The surface this binder covers lies near the N-terminus of an acyltransferase from Clostridia. It is a largely helical patch, rich in aromatic side chains and bordered by loops.

Target sequence: MLNFGGFMRYSVWYYRRLGIKIEGAITYICPDVYFDSADYSAITIQTGVTISREVLFLVHDYSVHTAMVNVGWNAPKGKTAHFIKPIKVGKDSFVGARATLLPGTEIGENCIIGTGSVVKGKIPDNSIVIGNPARVIGNTKDWARKKLEIKDWVL

Starting binder, a 93-residue minibinder: MSYDDVLKELAKIMVEFMREENDELSFDGMSQEMKRFLLKNPLGLQLMGELAKKNPEFREAAERLRDDVDKMSNEELDALMKKLEKHVKEAMQ

Predicted structure:
Amino acid sequence: MLNFGGFMRYSVWYYRRLGIKIEGAITYICPDVYFDSADYSAITIQTGVTISREVLFLVHDYSVHTAMVNVGWNAPKGKTAHFIKPIKVGKDSFVGARATLLPGTEIGENCIIGTGSVVKGKIPDNSIVIGNPARVIGNTKDWARKKLEIKDWVL
Amino acid sequence: MSYDDVLKELAKIMVEFMREENDELSFDGMSQEMKRFLLKNPLGLQLMGELAKKNPEFREAAERLRDDVDKMSNEELDALMKKLEKHVKEAMQ
């Protein structure tokens, strides 16, 4: 018998203390998920979300500095330009193992993010996305209905 | 720094949780898999990483524990979990 409930309550308490905006009850967050410490408050995780092994939440970008210098921007001495953009994981969404969520990622409700996907921008509700860059390849409701017919799953 | 020192630090954070949330953490009914997870990744790399940035000896001890947990027998895991539980009880006093 597993004591996942106590471990999840402890983990959620600590993530909230770091500043991560966790809404409602979380289904699961694997302990080896990385949350970018640049701004924990830029991360929002809604109720019913599952986050699988080795997922990366990245809210900041320092590469913009080099790019701007290369088009003639004169950088202030001793400073590195960067930006922070929020990440949101919508209600009841499932984030597959080793997915990378880039700055500004907004995942809608009831989405499935495929294993190893690199996600950027807005993902509509009820989407299945895969790839680098991640692209919508299907609809979670349609896929679920097919699974109820085919029943190639077990309990 | 010893495994026991890593367990003491984990215990302090767990006690802080229990006091702030008026909650209890139970070690009862933990599977061997969950015990390995807890000892390898006490609240994931985020917690251990933040502590390790400020204390290299702590980082080295935590990494040794992480690496050794996969080699431990069930009896060895149970012994470490009992030490952790003892530290939690002591920190609650």
């Amino acid at each position: 018998m597993l004591n996942f409930g106590g471990f999840m309550r402890y983990s959620v308490w600590y993530y909230r203390r770091l500043g991560i905006k966790i809404e409602g009850a979380i289904t699961y967050i694997c302990p080896d998920v990385y949350f970018d410490s640049a701004d924990y408050s830029a991360i929002t995780i809604q109720t019913g979300v599952t986050i699988s092994r080795e997922v990366l939440f990245l809210v900041h970008d320092y590469s913009v500095h080099t790019a701007m210098v290369n088009v003639g921007w004169n950088a202030p001495k001793g400073k590195t330009a960067h930006f922070i953009k929020p990440i949101k994981v919508g209600k009841d969404s499932f984030v597959g193992a080793r997915a990378t969520l880039l700055p500004g990622t907004e995942i809608g409700e009831n989405c499935i993010i495929g294993t190893g996907s690199v996600v950027k921008g807005k993902i509509p509700d009820n989407s299945i996305v895969i790839g680098n860059p991640a692209r919508v390849i299907g609809n979670t409701k349609d896929w679920a209905r097919k699974k109820l017919e085919i029943k190639d799953w077990v309990l | 720094m010893s495994y026991d020192d890593v367990l003491k630090e984990l215990a302090k954070i767990m006690v802080e949780f229990m006091r702030e949330e008026n909650d209890e953490l139970s070690f009862d009914g933990m599977s061997q898999e969950m015990k390995r997870f807890l000892l390898k990744n006490p609240l994931g790399l985020q917690l251990m990483g933040e502590l390790a940035k400020k204390n290299p000896e702590f980082r080295e001890a935590a990494e040794r524990l992480r690496d050794d947990v996969d080699k431990m027998s069930n009896e060895e895991l149970d012994a470490l979990m009992k030490k952790l539980e003892k530290h939690v009880k002591e920190a609650m006093q």

At the outset, the binder's first helix lies against the target's Arg9, Tyr10, Trp13 and Arg17, while its second reaches the target's Phe4, Phe7, Tyr14, Pro31 and Tyr40. All structures and binding effects here are computed, not measured in a laboratory. Each design mutates the best binder so far, called the parent sequence, and is compared with it.

## Design 1: P42M

Pro42, in the binder's second helix, has no stable contact with the target. Where P42M is made, predicted affinity climbs sharply. Met42 rests against the target's Phe7 and Tyr10, and the binder shifts, bringing its Ile13, Leu38 and Asn41 onto the target's Tyr14, Phe7 and Pro31, respectively. Methionine probably helps both by supplying a flexible nonpolar chain and by removing a proline that strains the helix. P42M is carried forward.

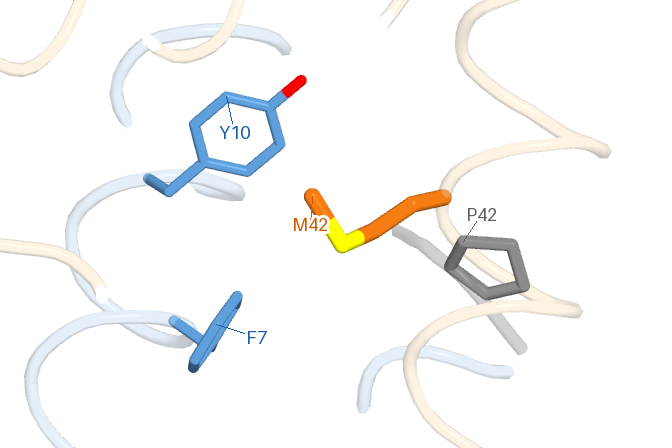
P42M beside the target's Phe7 and Tyr10, with the old side chain gray, the new one orange and target residues blue. These views use one predicted model apiece and draw its polar contacts as dashes; only those that persist from model to model count as bonds in the text.

## Design 2: F17S

Phe17, in the first helix, lies against the target's Arg9, Tyr10 and Trp13. Set against the parent sequence, the F17S variant is far inferior in predicted binding. No reliable bound arrangement emerges, plausibly because little serine cannot fill the space among those large side chains. Phe17 stays.

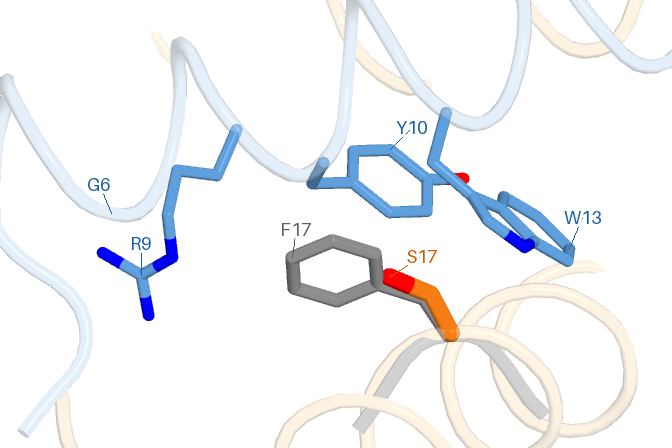
F17S with the target's Arg9, Tyr10 and Trp13.

## Design 3: L38Y and Q46E

In the second helix, Leu38 contacts the target's Phe4 and Phe7, while Gln46 only grazes its Tyr14. Together, L38Y and Q46E are predicted to enhance affinity. Tyr38 lies on the target's Phe7, Glu46 brushes its Tyr10 and Tyr14, and the binder's Met48 gains the target's Tyr15, Leu18 and Phe35. Aromatic pairing and the added burial of Met48 may explain the gain, though neither mutation can be credited alone. Both join the parent sequence.

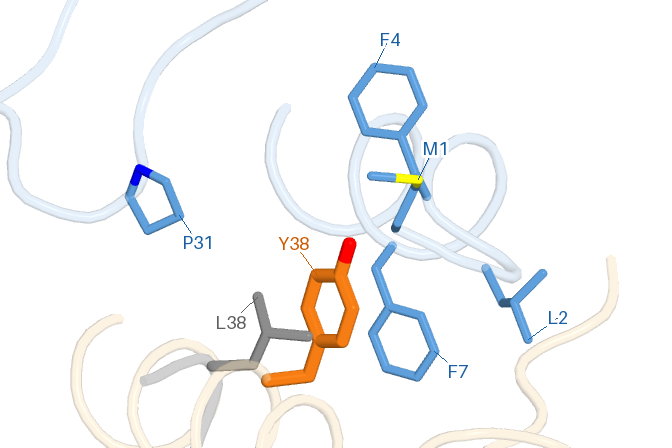
L38Y near the target's Phe4, Phe7 and Pro31.

## Design 4: E20R and E21D

Glu20 and Glu21, in the first helix, both lean on the target's Trp13, and Glu20 hydrogen-bonds to it. Where E20R and E21D are made, modelled affinity slips. Arg20 hardly reaches the ring and Asp21 loses steady contact, although the binder's Met14 picks up the target's Tyr10. Arginine cannot accept the indole's hydrogen bond and aspartate is shorter than glutamate, so either could be responsible. Neither is kept.

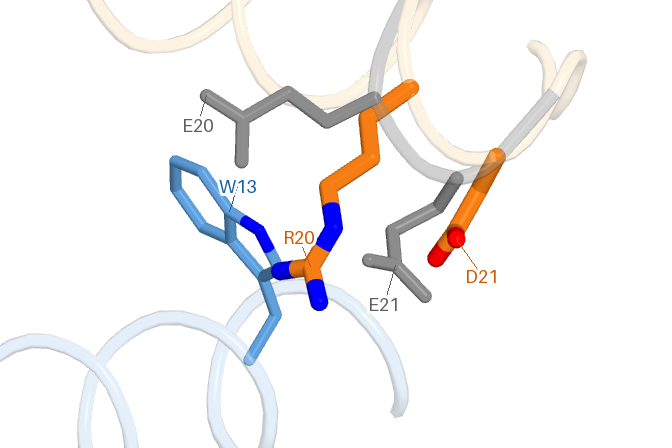
E20R and E21D beside the target's Trp13.

## Design 5: N41H

Asn41, in the second helix, touches the target's Pro31. The N41H variant's computed binding is about the same as that of the parent sequence. His41 keeps that contact and hydrogen-bonds to the target's Ser11, but the binder's Leu45 loses touch with that serine, so gain and loss may cancel. Asn41 remains.

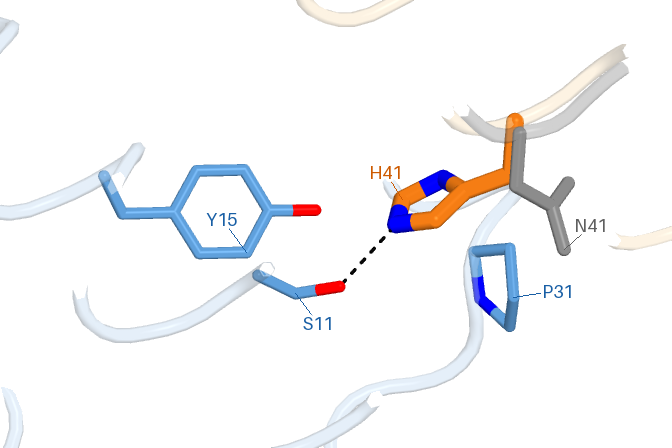
N41H with the target's Ser11, Tyr15 and Pro31.

## Design 6: F17Y and E46R

Phe17 sits among the target's Arg9, Tyr10 and Trp13, and Glu46 skims its Tyr10 and Tyr14. F17Y with E46R is predicted to reduce affinity greatly. Tyr17 retains the same partners, while Arg46 reaches the target's Leu18 and forms a backbone hydrogen bond with its Tyr14. The binder's Phe37 and Asn41 gain the target's Asp32, but its Leu45 leaves the target's Tyr10, Ser11 and Tyr14. This suggests a displaced second helix, which could stem from either mutation. Both are dropped.

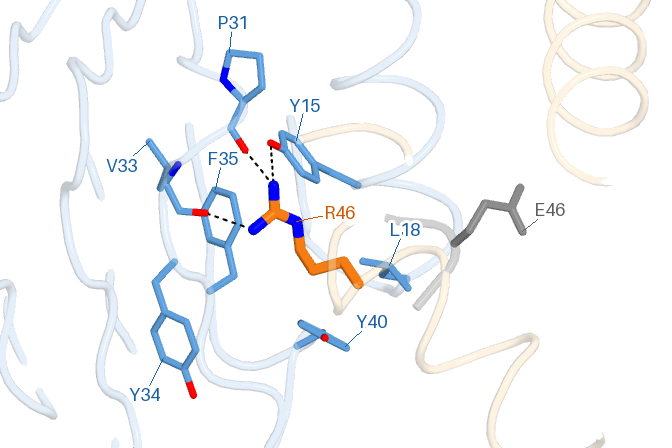
E46R, with the old binder overlaid on the new pose, near the target's Tyr15, Leu18, Phe35 and Tyr40.

## Design 7: F17P and F27I

Phe17 contacts the target's Arg9, Tyr10 and Trp13, and Phe27, in a binder loop, touches the target's Phe7. Where F17P and F27I are made, expected affinity plunges. The binder has no dependable placement. Losing the ring at position 17 may be enough, and proline can also distort the helix; the share due to Ile27 is unknown. The parent sequence stands.

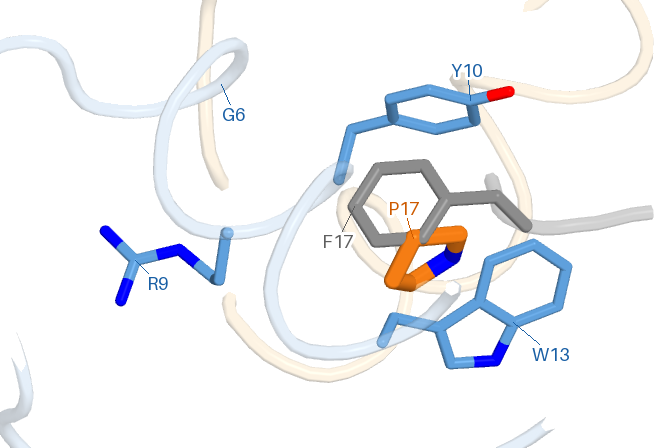
F17P with the target's Arg9, Tyr10 and Trp13.

## Design 8: F37A

Phe37, in the second helix, rests on the target's Pro31. The F37A variant is inferior to the parent sequence in predicted binding. Ala37 still touches the proline, the binder's Tyr38 joins it, and the binder's Asn41 hydrogen-bonds to the target's Tyr15 and Pro31 backbone. However, the binder's Met48 loses the target's Tyr15 and Phe35. The new hydrogen bonds apparently do not repay the lost nonpolar packing, and Phe37 is retained.

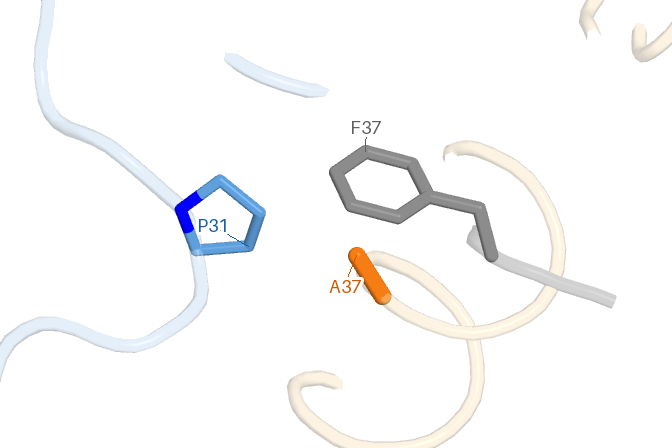
F37A beside the target's Pro31.

## Design 9: E21K and F37Y

Glu21 lies along the target's Trp13, and Phe37 on its Pro31. E21K and F37Y together are predicted to lower affinity. Both contacts survive, and Tyr37 adds a hydrogen bond to the target's Tyr28, so the contacts do not explain the loss. One possibility is that Lys21 is repelled by the target's nearby Arg9. Neither mutation is adopted.

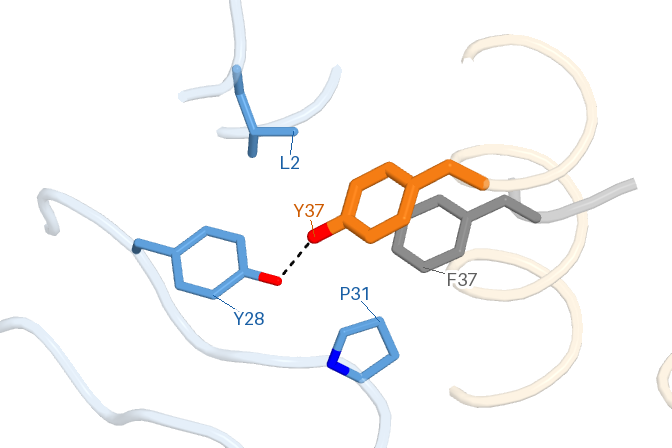
F37Y with the target's Leu2, Tyr28 and Pro31.

## Design 10: M42L and L45F

In the second helix, Met42 contacts the target's Phe7 and Tyr10, and Leu45 nestles among its Tyr10, Ser11, Tyr14 and Tyr15. Where M42L and L45F are made, computed affinity falls. Leu42 keeps both partners, but Phe45 finds no lasting contact, and the binder's Met48 loses the target's Tyr15 and Phe35. The ring may be too bulky for leucine's niche, although a cost from Leu42 cannot be excluded. Both are discarded.

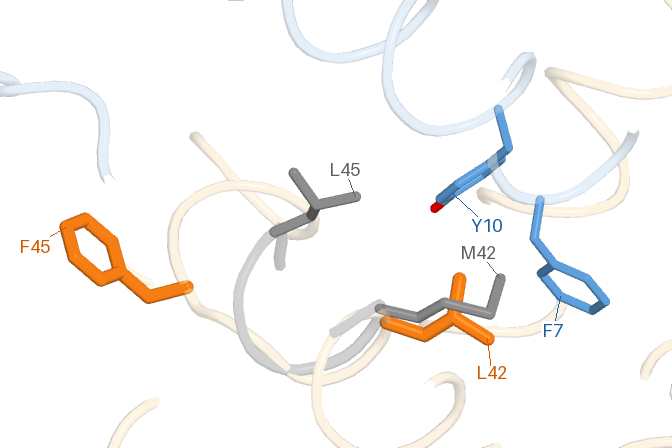
L45F and M42L, with the old binder overlaid on the new pose, near the target's Phe7 and Tyr10.

## Design 11: F17L and L45M

Phe17 meets the target's Arg9, Tyr10 and Trp13, while Leu45 meets its Tyr10, Ser11, Tyr14 and Tyr15. The variant carrying F17L and L45M is far inferior in modelled binding. No trustworthy complex is obtained. Both replacements are nonpolar, which suggests that shape matters at one or both sites. The parent sequence is unchanged.

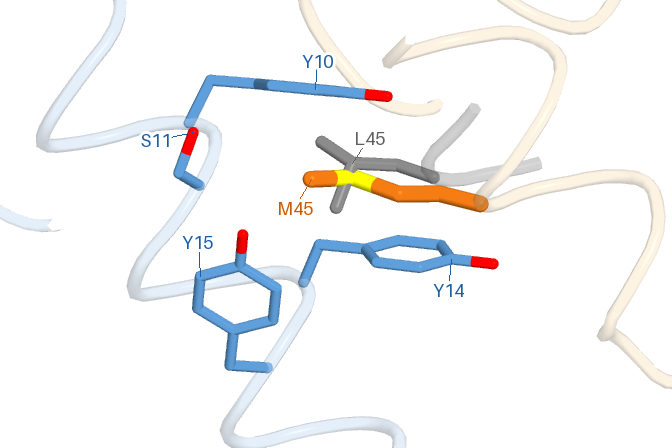
L45M among the target's Tyr10, Ser11, Tyr14 and Tyr15.

## Design 12: K89E

Lys89, in the fifth helix, makes no persistent contact with the target. K89E is predicted to leave affinity roughly unchanged. Glu89 also stays clear of the target, so the reversed charge presumably has little to act on. Lys89 is kept.

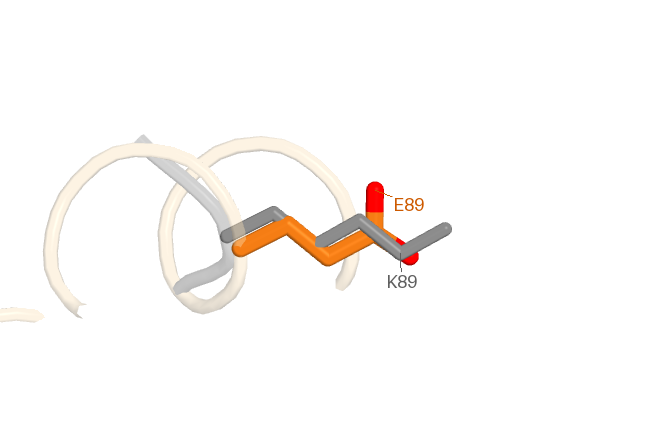
K89E, with no target residue close enough to be drawn.

## Design 13: M48I

Met48, in the second helix, reaches the target's Tyr15, Leu18, Phe35 and Tyr40. Where M48I is made, predicted affinity declines. Of those partners, Ile48 holds only Leu18. Short, branched isoleucine probably cannot extend among the aromatic rings as methionine does. Met48 stays.

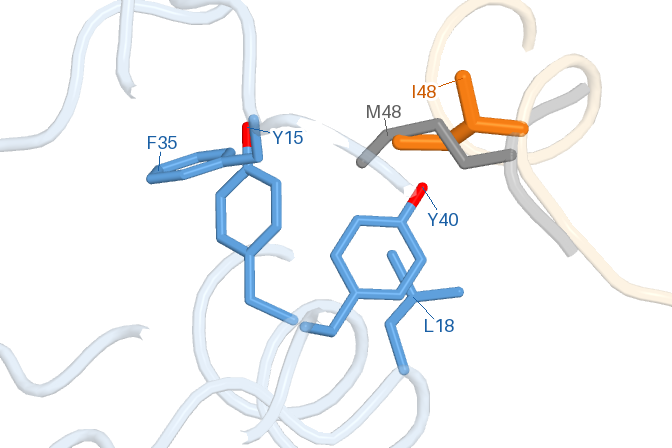
M48I with the target's Tyr15, Leu18, Phe35 and Tyr40.

## Design 14: F17I and E20V

Phe17 touches the target's Arg9, Tyr10 and Trp13, and Glu20 hydrogen-bonds to that tryptophan. With F17I and E20V, computed binding is far inferior to that of the parent sequence. The bound position becomes uncertain. The pair removes both a ring and a hydrogen-bond acceptor from around the target's Trp13, and either loss could contribute. Neither is carried forward.

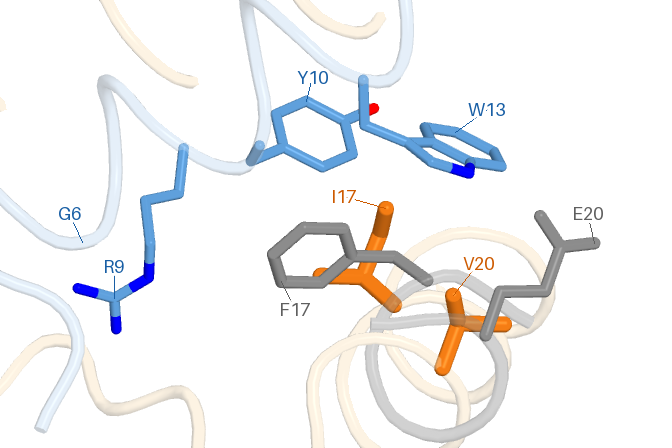
F17I and E20V near the target's Arg9, Tyr10 and Trp13.

## Design 15: F17L

Here Phe17, with its contacts to the target's Arg9, Tyr10 and Trp13, is the only residue changed. F17L is predicted to reduce affinity severely. Again no credible complex forms, so this mutation could by itself account for design 11. Leucine is hydrophobic but probably lacks the broad, flat face these neighbors require. Phe17 remains.

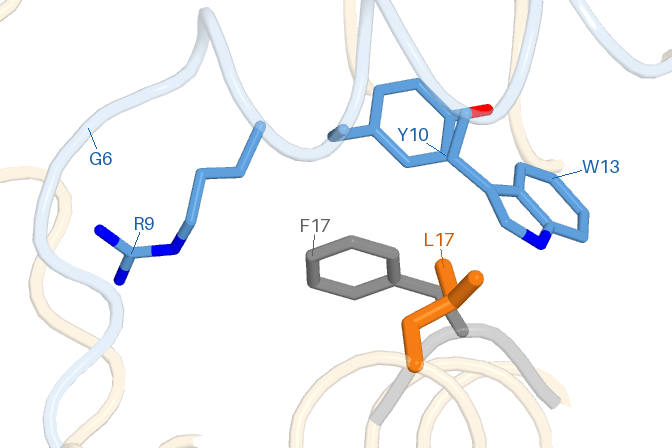
F17L with the target's Arg9, Tyr10 and Trp13.

## Design 16: F17S

F17S recurs, now in a parent sequence containing Tyr38 and Glu46, where Phe17 still contacts the target's Arg9, Tyr10 and Trp13. Expected affinity drops steeply. As before, the binder cannot be placed reliably, suggesting that the gains along the second helix cannot replace this ring. The mutation is discarded.

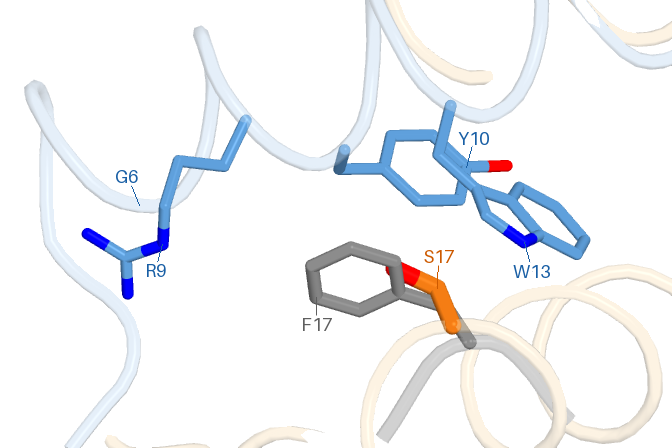
F17S beside the target's Arg9, Tyr10 and Trp13.

## Design 17: I13V and E21V

In the first helix, Ile13 contacts the target's Trp13 and Tyr14, and Glu21 its Trp13. The variant with I13V and E21V is essentially indistinguishable from the parent sequence in predicted binding. Both valines keep these partners, Val13 adds the target's Tyr10, and the binder's Glu46 settles against the target's Tyr14. Smaller nonpolar side chains seem adequate here, but the pair is not adopted.

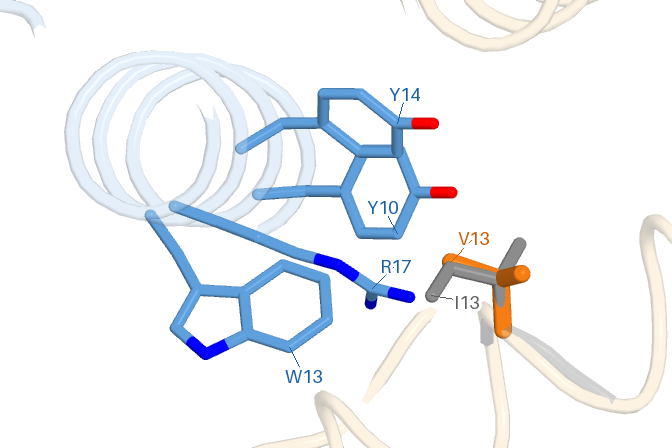
I13V with the target's Tyr10, Trp13, Tyr14 and Arg17.

## Design 18: I13T and M18E

Ile13 lies against the target's Trp13 and Tyr14, while Met18, also in the first helix, has no regular target contact. I13T with M18E is predicted to enhance affinity. Thr13 keeps both partners, and Glu18 remains off the interface. The binder's Asn41 gains the target's Phe7, while its Leu25 and Phe27 lose that ring and Leu25 also leaves the target's Gly6. These contacts do not clearly explain the gain, and neither mutation is tested alone. Both are kept.

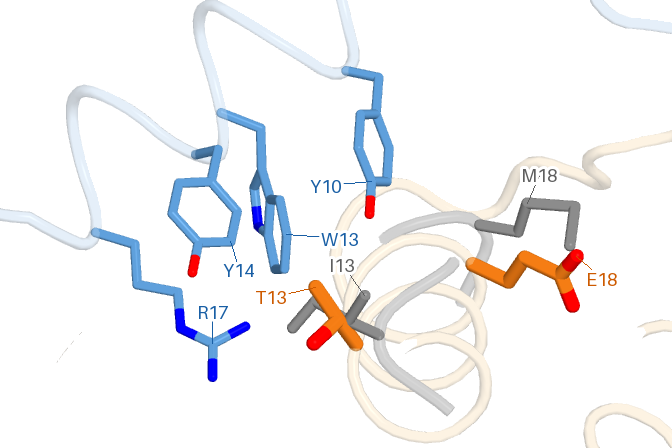
I13T and M18E near the target's Tyr10, Trp13, Tyr14 and Arg17.

## What the predictions favor

Design 18 is the best overall, with a confidently modelled interface and predicted binding far better than the starting binder's. It carries I13T, M18E, L38Y, P42M and Q46E.

Final sequence: MSYDDVLKELAKTMVEFEREENDELSFDGMSQEMKRFYLKNMLGLELMGELAKKNPEFREAAERLRDDVDKMSNEELDALMKKLEKHVKEAMQ

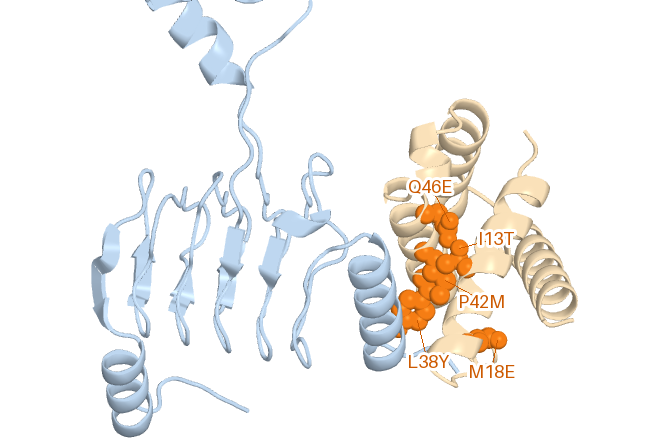
The final complex, with the target pale blue, the binder pale orange and side chains that differ from the start as orange spheres.

On the binder's first helix, the predictions favor phenylalanine at position 17, against the target's Arg9, Tyr10 and Trp13. Acidic residues surround it in the final model: Glu20 hydrogen-bonds to the target's Trp13, Glu16 pairs with its Arg17, and Glu21 and Asp23 pair with its Arg9. Position 13 accommodates the branched side chains isoleucine, valine and threonine, and position 21 tolerates valine, at least alongside Val13.

On the second helix, they favor well-fitted nonpolar side chains: Met42 on the target's Tyr10, Leu45 among its Tyr10, Ser11, Tyr14 and Tyr15, and the long, flexible Met48 reaching its Tyr15, Leu18, Phe35 and Tyr40. Aromatic residues complete this face, with Phe37 on the target's Pro31 and Tyr38 on its Phe7, also hydrogen-bonding to its Phe4 backbone.

The predictions argue against small or aliphatic residues at binder position 17, proline at 42, alanine at 37 and isoleucine at 48. Phenylalanine at 45 and positive charges at 20, 21 or 46 are also suspect, though each appears only alongside another mutation. Above all, they favor preserving close packing against the target's aromatic rings over trading it for an extra hydrogen bond.